# A helical minibinder against a RelE/ParE family toxin

The target was a type II toxin-antitoxin system RelE/ParE family toxin from Weeksellaceae: MRVVFTKIAEISYGEILQFLSEVWTQREMNVFIDDVESIVTQLMEGKYRMFQKSQAGTRSALIGKKHVRMFFRKENENQINVILFFDMRQNPEKIIDLL

The starting design was a 93-residue minibinder: SFGMLSKKSQKLVKKYRKMANKVIKKVNKKLAKGSSKKVKDQALEEFFELIAIVLDFRTDIEKIAKDKKEVKLAKQEMKQILKDMKKQIRAIQ

In silico complex, binder last:
């Protein structure tokens, strides 16, 4: 299973890492990064259907201390796209920026 | 505006508006119970559902719209629902 990050996913991940670097230690940051990589590894192994599903098909997982949600969707039998990372402590009005 | 969209795009916007409004209604219902951490966490789960609906809308409208102008117009129609939610969104924080 191929796992691909969209441009939005890359940008949102970088923004969250920058924000977290202001309030977390390097150890906490490494744990967060490892948790993301663990989910990516599970997706690459085809472990997709156990993750929380939206009404329309996008799935998600809580990451780390459960402040960040990672959104992803299966695009075809061979590919999953990681679409967005969202931090619950950021301004939720950033959802408007997705449109 | 909505009337400028093709029939296919109008149908898609109506579908996703209906889904989003159901989730917004759930958010409002949960927030009506109070402002405890438990209540806010439950409302936030519904908000994450709204995010997923928006992401799915983005994908679907790009597949069916005739051009980039129609994609932009359809997104503007969907964006209005999120702007109307600003008060509820702030209450979840």

At the site, the target's strands presented hydrophobic Phe71, Ile83, Leu84 and Phe86, bordered by Arg69, Arg73 and a largely polar stretch from Ser54 to Thr58. A loop carrying Met88 led into a partly helical tail, Pro92 to Leu99. The binder's second helix lay across the strands, its third met the tail, and its first touched the polar edge.

All structures and changes in binding described here were computed, and none was checked by experiment. Each round made substitutions in the running best, initially the starting design.

## The strands and their polar edge

Round 1 changed binder glutamate 49 to leucine and isoleucine 51 to tryptophan, and was predicted to bind far worse. Leu49 still touched target Ser54 but could not hydrogen-bond to the Gln55 backbone. Trp51 stayed against target Phe71 and Ile95 while trading Phe86 for Leu84. Either the missing bond or the bulky indole could have been responsible.

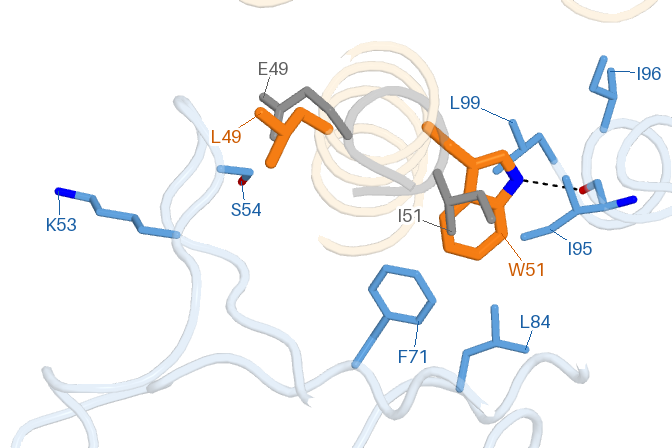
Binder isoleucine 51 to tryptophan and glutamate 49 to leucine, with old side chains gray, new ones orange, and target residues including Ser54, Phe71 and Leu84 blue. Only one of the repeated predictions is pictured each time, with dashes for its possible hydrogen bonds; the text goes by what most predictions agree on, which may be fewer bonds.

In round 2, binder glutamate 49 to arginine and aspartate 56 to leucine left predicted binding about the same. Asp56 had hydrogen-bonded to target Ser54, Gly57 and Thr58 and formed a salt bridge with Arg73. In a shifted pose, Leu56 instead rested against target Ala56, Thr58, Arg73 and Ile83, while Arg49 reached Phe71 but approached the like charge of Arg69. New packing may have offset the polar losses. Neither substitution was kept.

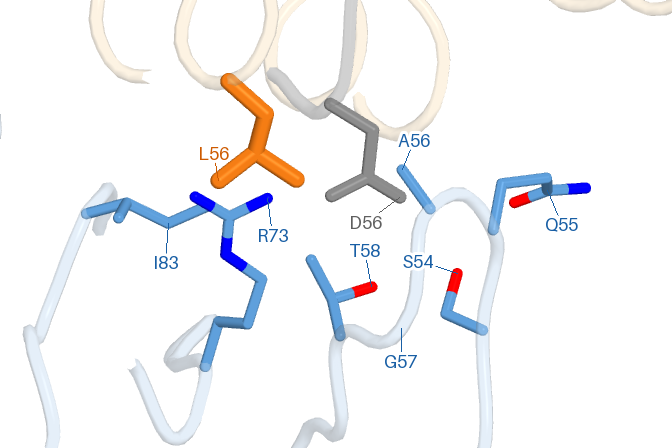
Binder aspartate 56 to leucine, beside target Ala56, Thr58, Arg73 and Ile83.

Round 3 took binder leucine 55 to arginine and phenylalanine 57 to isoleucine, for a large predicted loss. Leu55 had sat among target Phe71, Ile83, Leu84 and Leu98, and Phe57 against Leu99. The variant could not be placed reliably, so its contacts were unknown, although burying a charge in that greasy patch was a plausible cost.

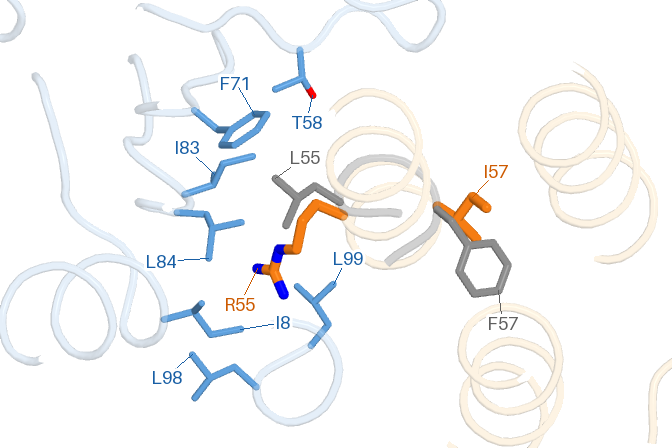
Binder leucine 55 to arginine and phenylalanine 57 to isoleucine, with target Phe71, Ile83, Leu84 and Leu99.

Changing binder phenylalanine 48 to methionine and leucine 55 to tryptophan in round 4 was expected to reduce affinity sharply. Met48 retained the old ring's partners and added target Phe86. Trp55 kept target Ile83 but left Phe71, Leu84 and Leu98 for Thr6 and Ile8, suggesting that it was too large for the space leucine had filled.

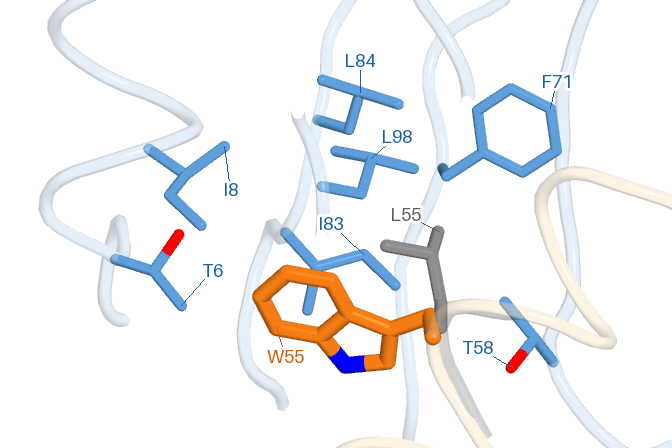
Binder leucine 55 to tryptophan, among target Thr6, Ile8, Phe71 and Ile83.

## Between the strands and the tail

Round 5 changed binder phenylalanine 48 to tyrosine and arginine 58 to asparagine, and was predicted to improve binding. Tyr48 kept an aromatic ring against target Arg69 and Phe71 but let go of Met88. Arg58 had hydrogen-bonded to the target backbone at Leu98, whereas the shorter Asn58 did so at Leu99. Several contacts with target Ile95 disappeared as the third helix gained others with Ile96 and Asp97. A ring with a polar tip may have suited the border between charged and hydrophobic surfaces, but neither substitution was tested alone. This became the running best.

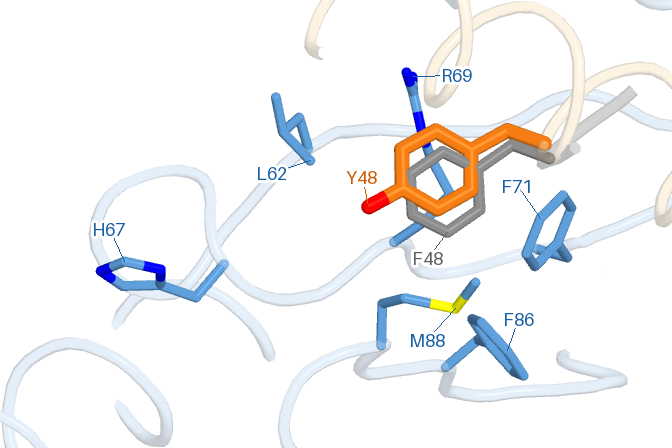
Binder phenylalanine 48 to tyrosine, near target Arg69, Phe71 and Met88.

In round 6, binder phenylalanine 47 to tryptophan and threonine 59 to isoleucine gave a predicted gain. Trp47 held on to target Phe86 and Met88 and also reached Ile96. Ile59, like threonine, lay against target Arg73, perhaps matching the arginine's hydrocarbon stem better. Binder Ile92 and Gln93 also picked up target Met88. Both substitutions were carried forward.

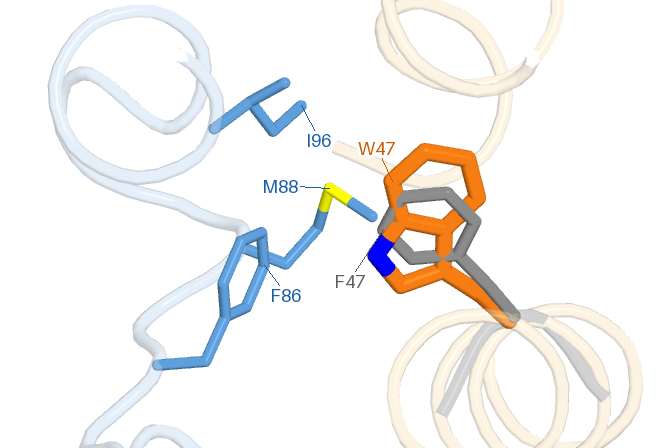
Binder phenylalanine 47 to tryptophan, with target Phe86, Met88 and Ile96.

Round 7 took binder valine 54 to alanine and leucine 82 to isoleucine, with little change in predicted binding. Position 54 only grazed target Leu99 before and after, and Ile82 loosened leucine's contact with target Ile96. New packing elsewhere, including binder Tyr48 against target Phe86, may have compensated. The running best stood.

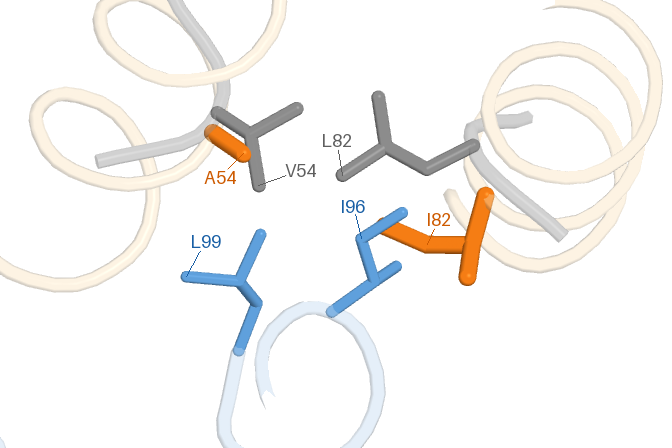
Binder leucine 82 to isoleucine and valine 54 to alanine, beside target Ile96 and Leu99.

With binder tyrosine 48 to glutamate and aspartate 56 to serine, round 8 was predicted to impair binding severely. Glu48 formed a salt bridge with target Arg69 but abandoned Leu62 and Phe71, and binder Glu45 lost its own bridge to that arginine. Ser56 still hydrogen-bonded to the polar edge but lacked the charge to pair with target Arg73. The pose shifted. Since round 2 had tolerated losing Asp56, the missing ring was a reasonable suspect, though serine also lacked leucine's packing.

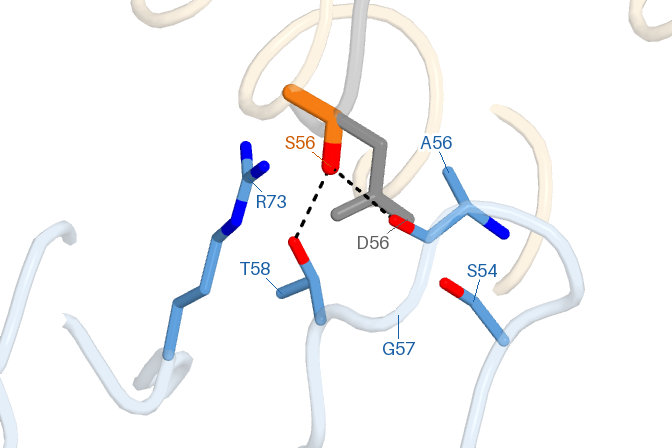
Binder aspartate 56 to serine, near target Ala56, Gly57, Thr58 and Arg73.

Round 9 changed binder tyrosine 48 to tryptophan and isoleucine 92 to tryptophan, and was expected to leave affinity much as it was. Trp48 stayed on target Arg69 but exchanged Leu62 and Phe71 for Phe86, Met88, Pro92 and Ile95. Trp92 lost isoleucine's contact with target Met88 and found no lasting partner. The larger rings apparently just redistributed the packing, and neither was kept.

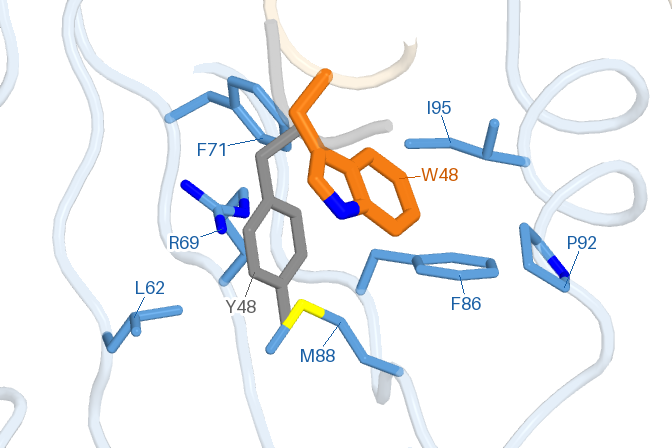
Binder tyrosine 48 to tryptophan, among target Arg69, Phe71, Phe86 and Pro92.

In round 10, binder valine 23 to glutamine and tryptophan 47 to phenylalanine were expected to enhance affinity. Position 23 merely brushed target Gln55 in either form. The restored Phe47 kept target Phe86 and gave up Met88 and Ile96. These contacts did not explain the gain, but binder Tyr48, Val54 and Ile59 now reached target Phe86, Leu99 and Ile83 respectively, so the helix may have settled more snugly. This became the running best, retaining Tyr48, Asn58 and Ile59. Trp47 had thus belonged to a successful pair without being indispensable.

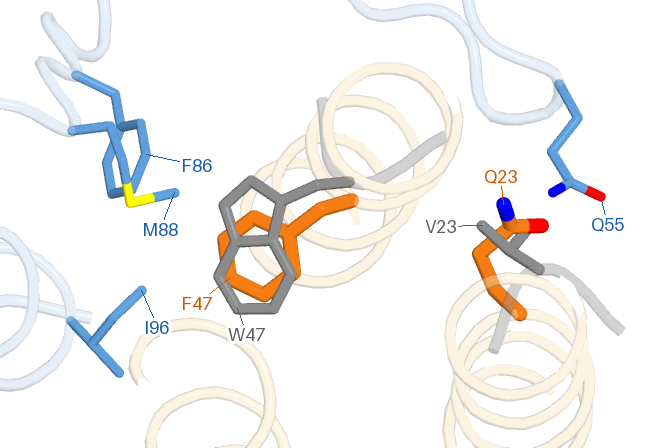
Binder tryptophan 47 to phenylalanine and valine 23 to glutamine, with target Gln55, Phe86, Met88 and Ile96.

Round 11, binder glutamate 46 to aspartate and phenylalanine 47 to leucine, was predicted to be roughly neutral. Neither acid at 46 engaged the target consistently. Leu47 lost the ring's contact with target Phe86 and only skimmed Met88, suggesting that this position did not strictly need an aromatic residue. The pair was set aside.

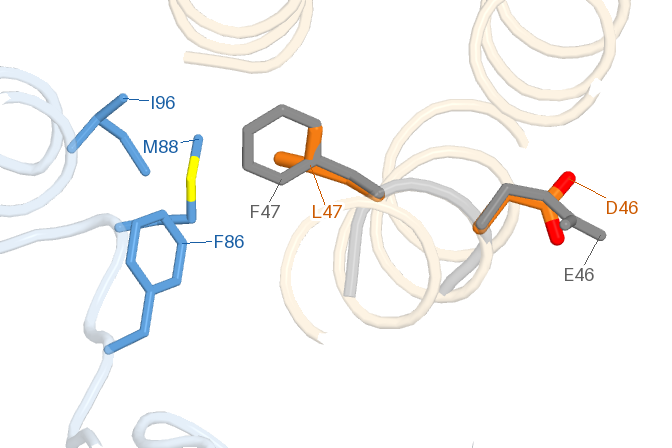
Binder phenylalanine 47 to leucine and glutamate 46 to aspartate, with target Phe86, Met88 and Ile96.

Changing binder glutamate 49 to serine and isoleucine 51 to tyrosine in round 12 brought a large predicted loss. Ser49 scarcely reached target Ser54 and lost glutamate's hydrogen bonds to Gln55. Tyr51 kept target Phe71 and Phe86, added Ile95 and Leu98, and hydrogen-bonded to the tail's backbone, while binder Lys86 lost its salt bridge to target Asp97. As in round 1, a large ring at 51 accompanied the loss of Glu49. Round 2 had replaced Glu49 without a net penalty, which pointed tentatively to crowding at 51.

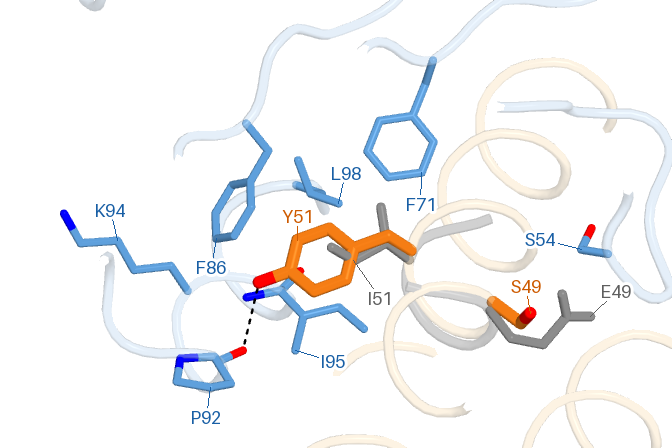
Binder isoleucine 51 to tyrosine and glutamate 49 to serine, among target Ser54, Phe71, Phe86 and Ile95.

## The tail and the central face

Round 13 took binder asparagine 21 to glutamate and leucine 82 to lysine, and predicted binding held about level. Position 21 had no stable target partner either way. Lys82 preserved leucine's packing against target Ile96 and Leu99, presumably through its hydrocarbon chain, and added a hydrogen bond to the Leu99 backbone. The extra bond brought no evident benefit, and the running best stayed.

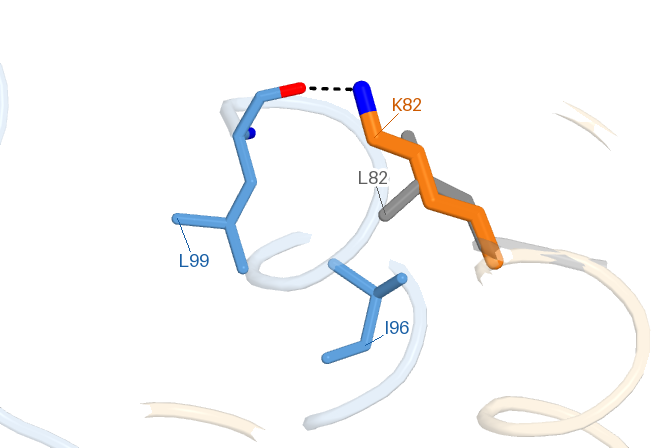
Binder leucine 82 to lysine, beside target Ile96 and Leu99.

In round 14, the variant with binder alanine 52 to phenylalanine and lysine 63 to tryptophan was predicted to bind much worse. Ala52 had nestled against target Thr58 and Phe71, whereas Phe52 met Leu62, Arg69 and Met88 in a shifted pose. Binder Glu45 and Tyr48 both lost their hold on target Arg69. Trp63 removed a like charge near target Arg73 and packed against it and Ala56, so the likelier problem was a ring where only a methyl group had fitted.

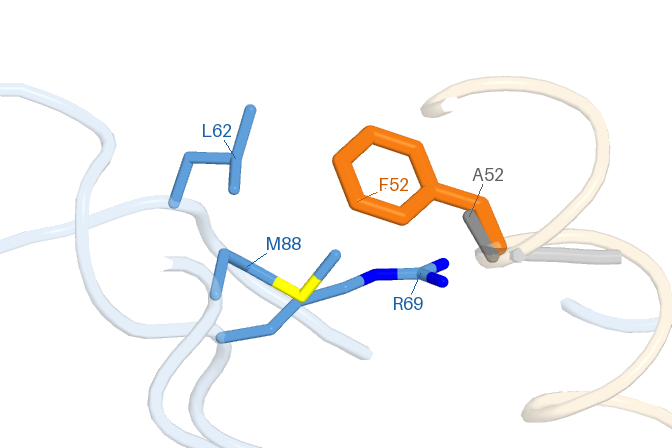
Binder alanine 52 to phenylalanine, with the old binder laid onto the new pose near target Leu62, Arg69 and Met88.

Round 15 changed binder phenylalanine 47 to histidine and asparagine 58 to methionine, and was expected to reduce affinity. The more polar His47 lost target Phe86 and made no dependable contact. Met58 leaned on target Leu99, which asparagine had only grazed, but binder Val54 lost that same partner. Given the tolerance for leucine at 47, reduced hydrophobicity there was a plausible cause.

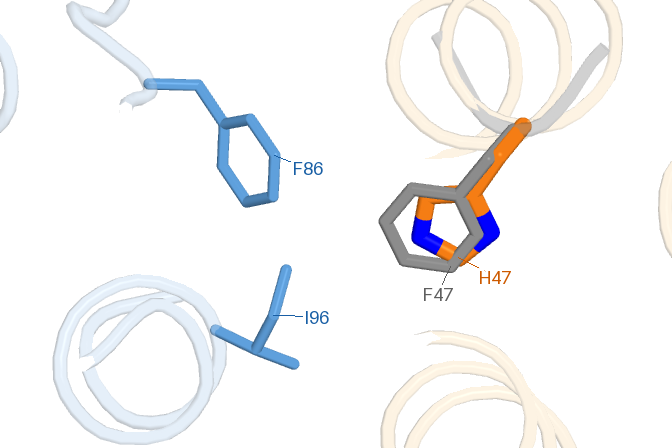
Binder phenylalanine 47 to histidine, with target Phe86 and Ile96.

In round 16, binder methionine 19 to glutamine and leucine 82 to methionine made no appreciable difference to predicted binding. Gln19 gave up methionine's contact with target Gln55, and Met82 kept target Leu99 but not Ile96. Those contacts appeared to matter little, and neither substitution was adopted.

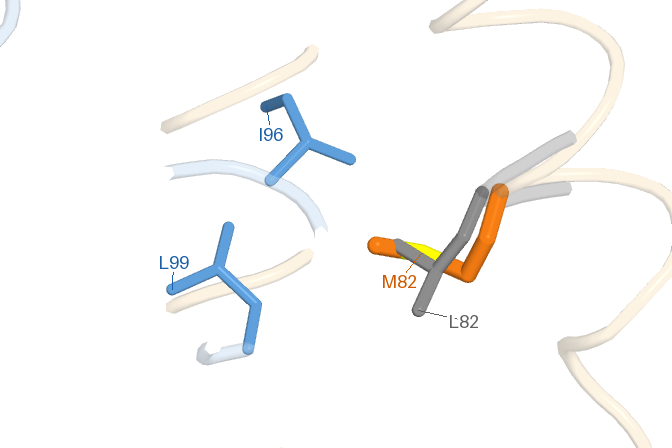
Binder leucine 82 to methionine, beside target Ile96 and Leu99.

## The whole interface

The overall best came from round 10 and was predicted to bind far better than the start. It carried valine 23 to glutamine, phenylalanine 48 to tyrosine, arginine 58 to asparagine and threonine 59 to isoleucine.

Its sequence was: SFGMLSKKSQKLVKKYRKMANKQIKKVNKKLAKGSSKKVKDQALEEFYELIAIVLDFNIDIEKIAKDKKEVKLAKQEMKQILKDMKKQIRAIQ

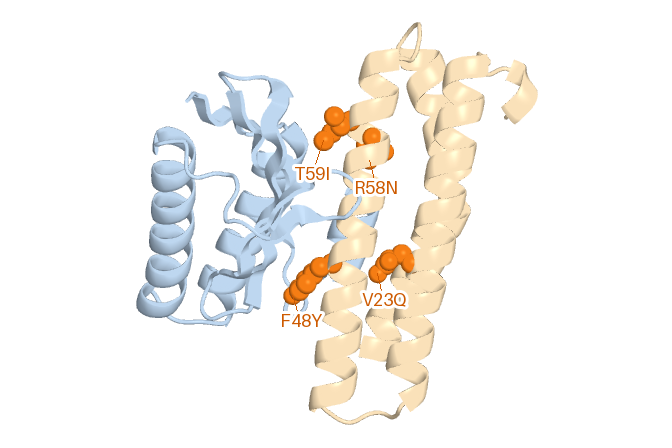
The final complex, with the target pale blue, the binder pale orange, and side chains differing from the start as orange spheres.

The predictions favored a binder whose second helix laid a closely fitted hydrophobic face on the target's strands. That meant an aromatic residue at binder position 48 against target Arg69 and Phe71, a small one at 52, and medium aliphatic side chains at 51 and 55 around target Phe71, Leu84 and Phe86. They also favored a hydrophobic residue at 47 and designs with isoleucine at 59 beside target Arg73. Binder Glu45, Glu49 and Asp56 supplied salt bridges and hydrogen bonds at the border, though the latter two could be replaced together. Positions 19, 21, 46, 54, 82 and 92 tolerated the substitutions tried.

Because substitutions came in pairs, these preferences remained inferences. Within that limit, the predictions argued against large rings at binder positions 51, 52 and 55, a charge at 48 or 55, and a polar side chain at 47.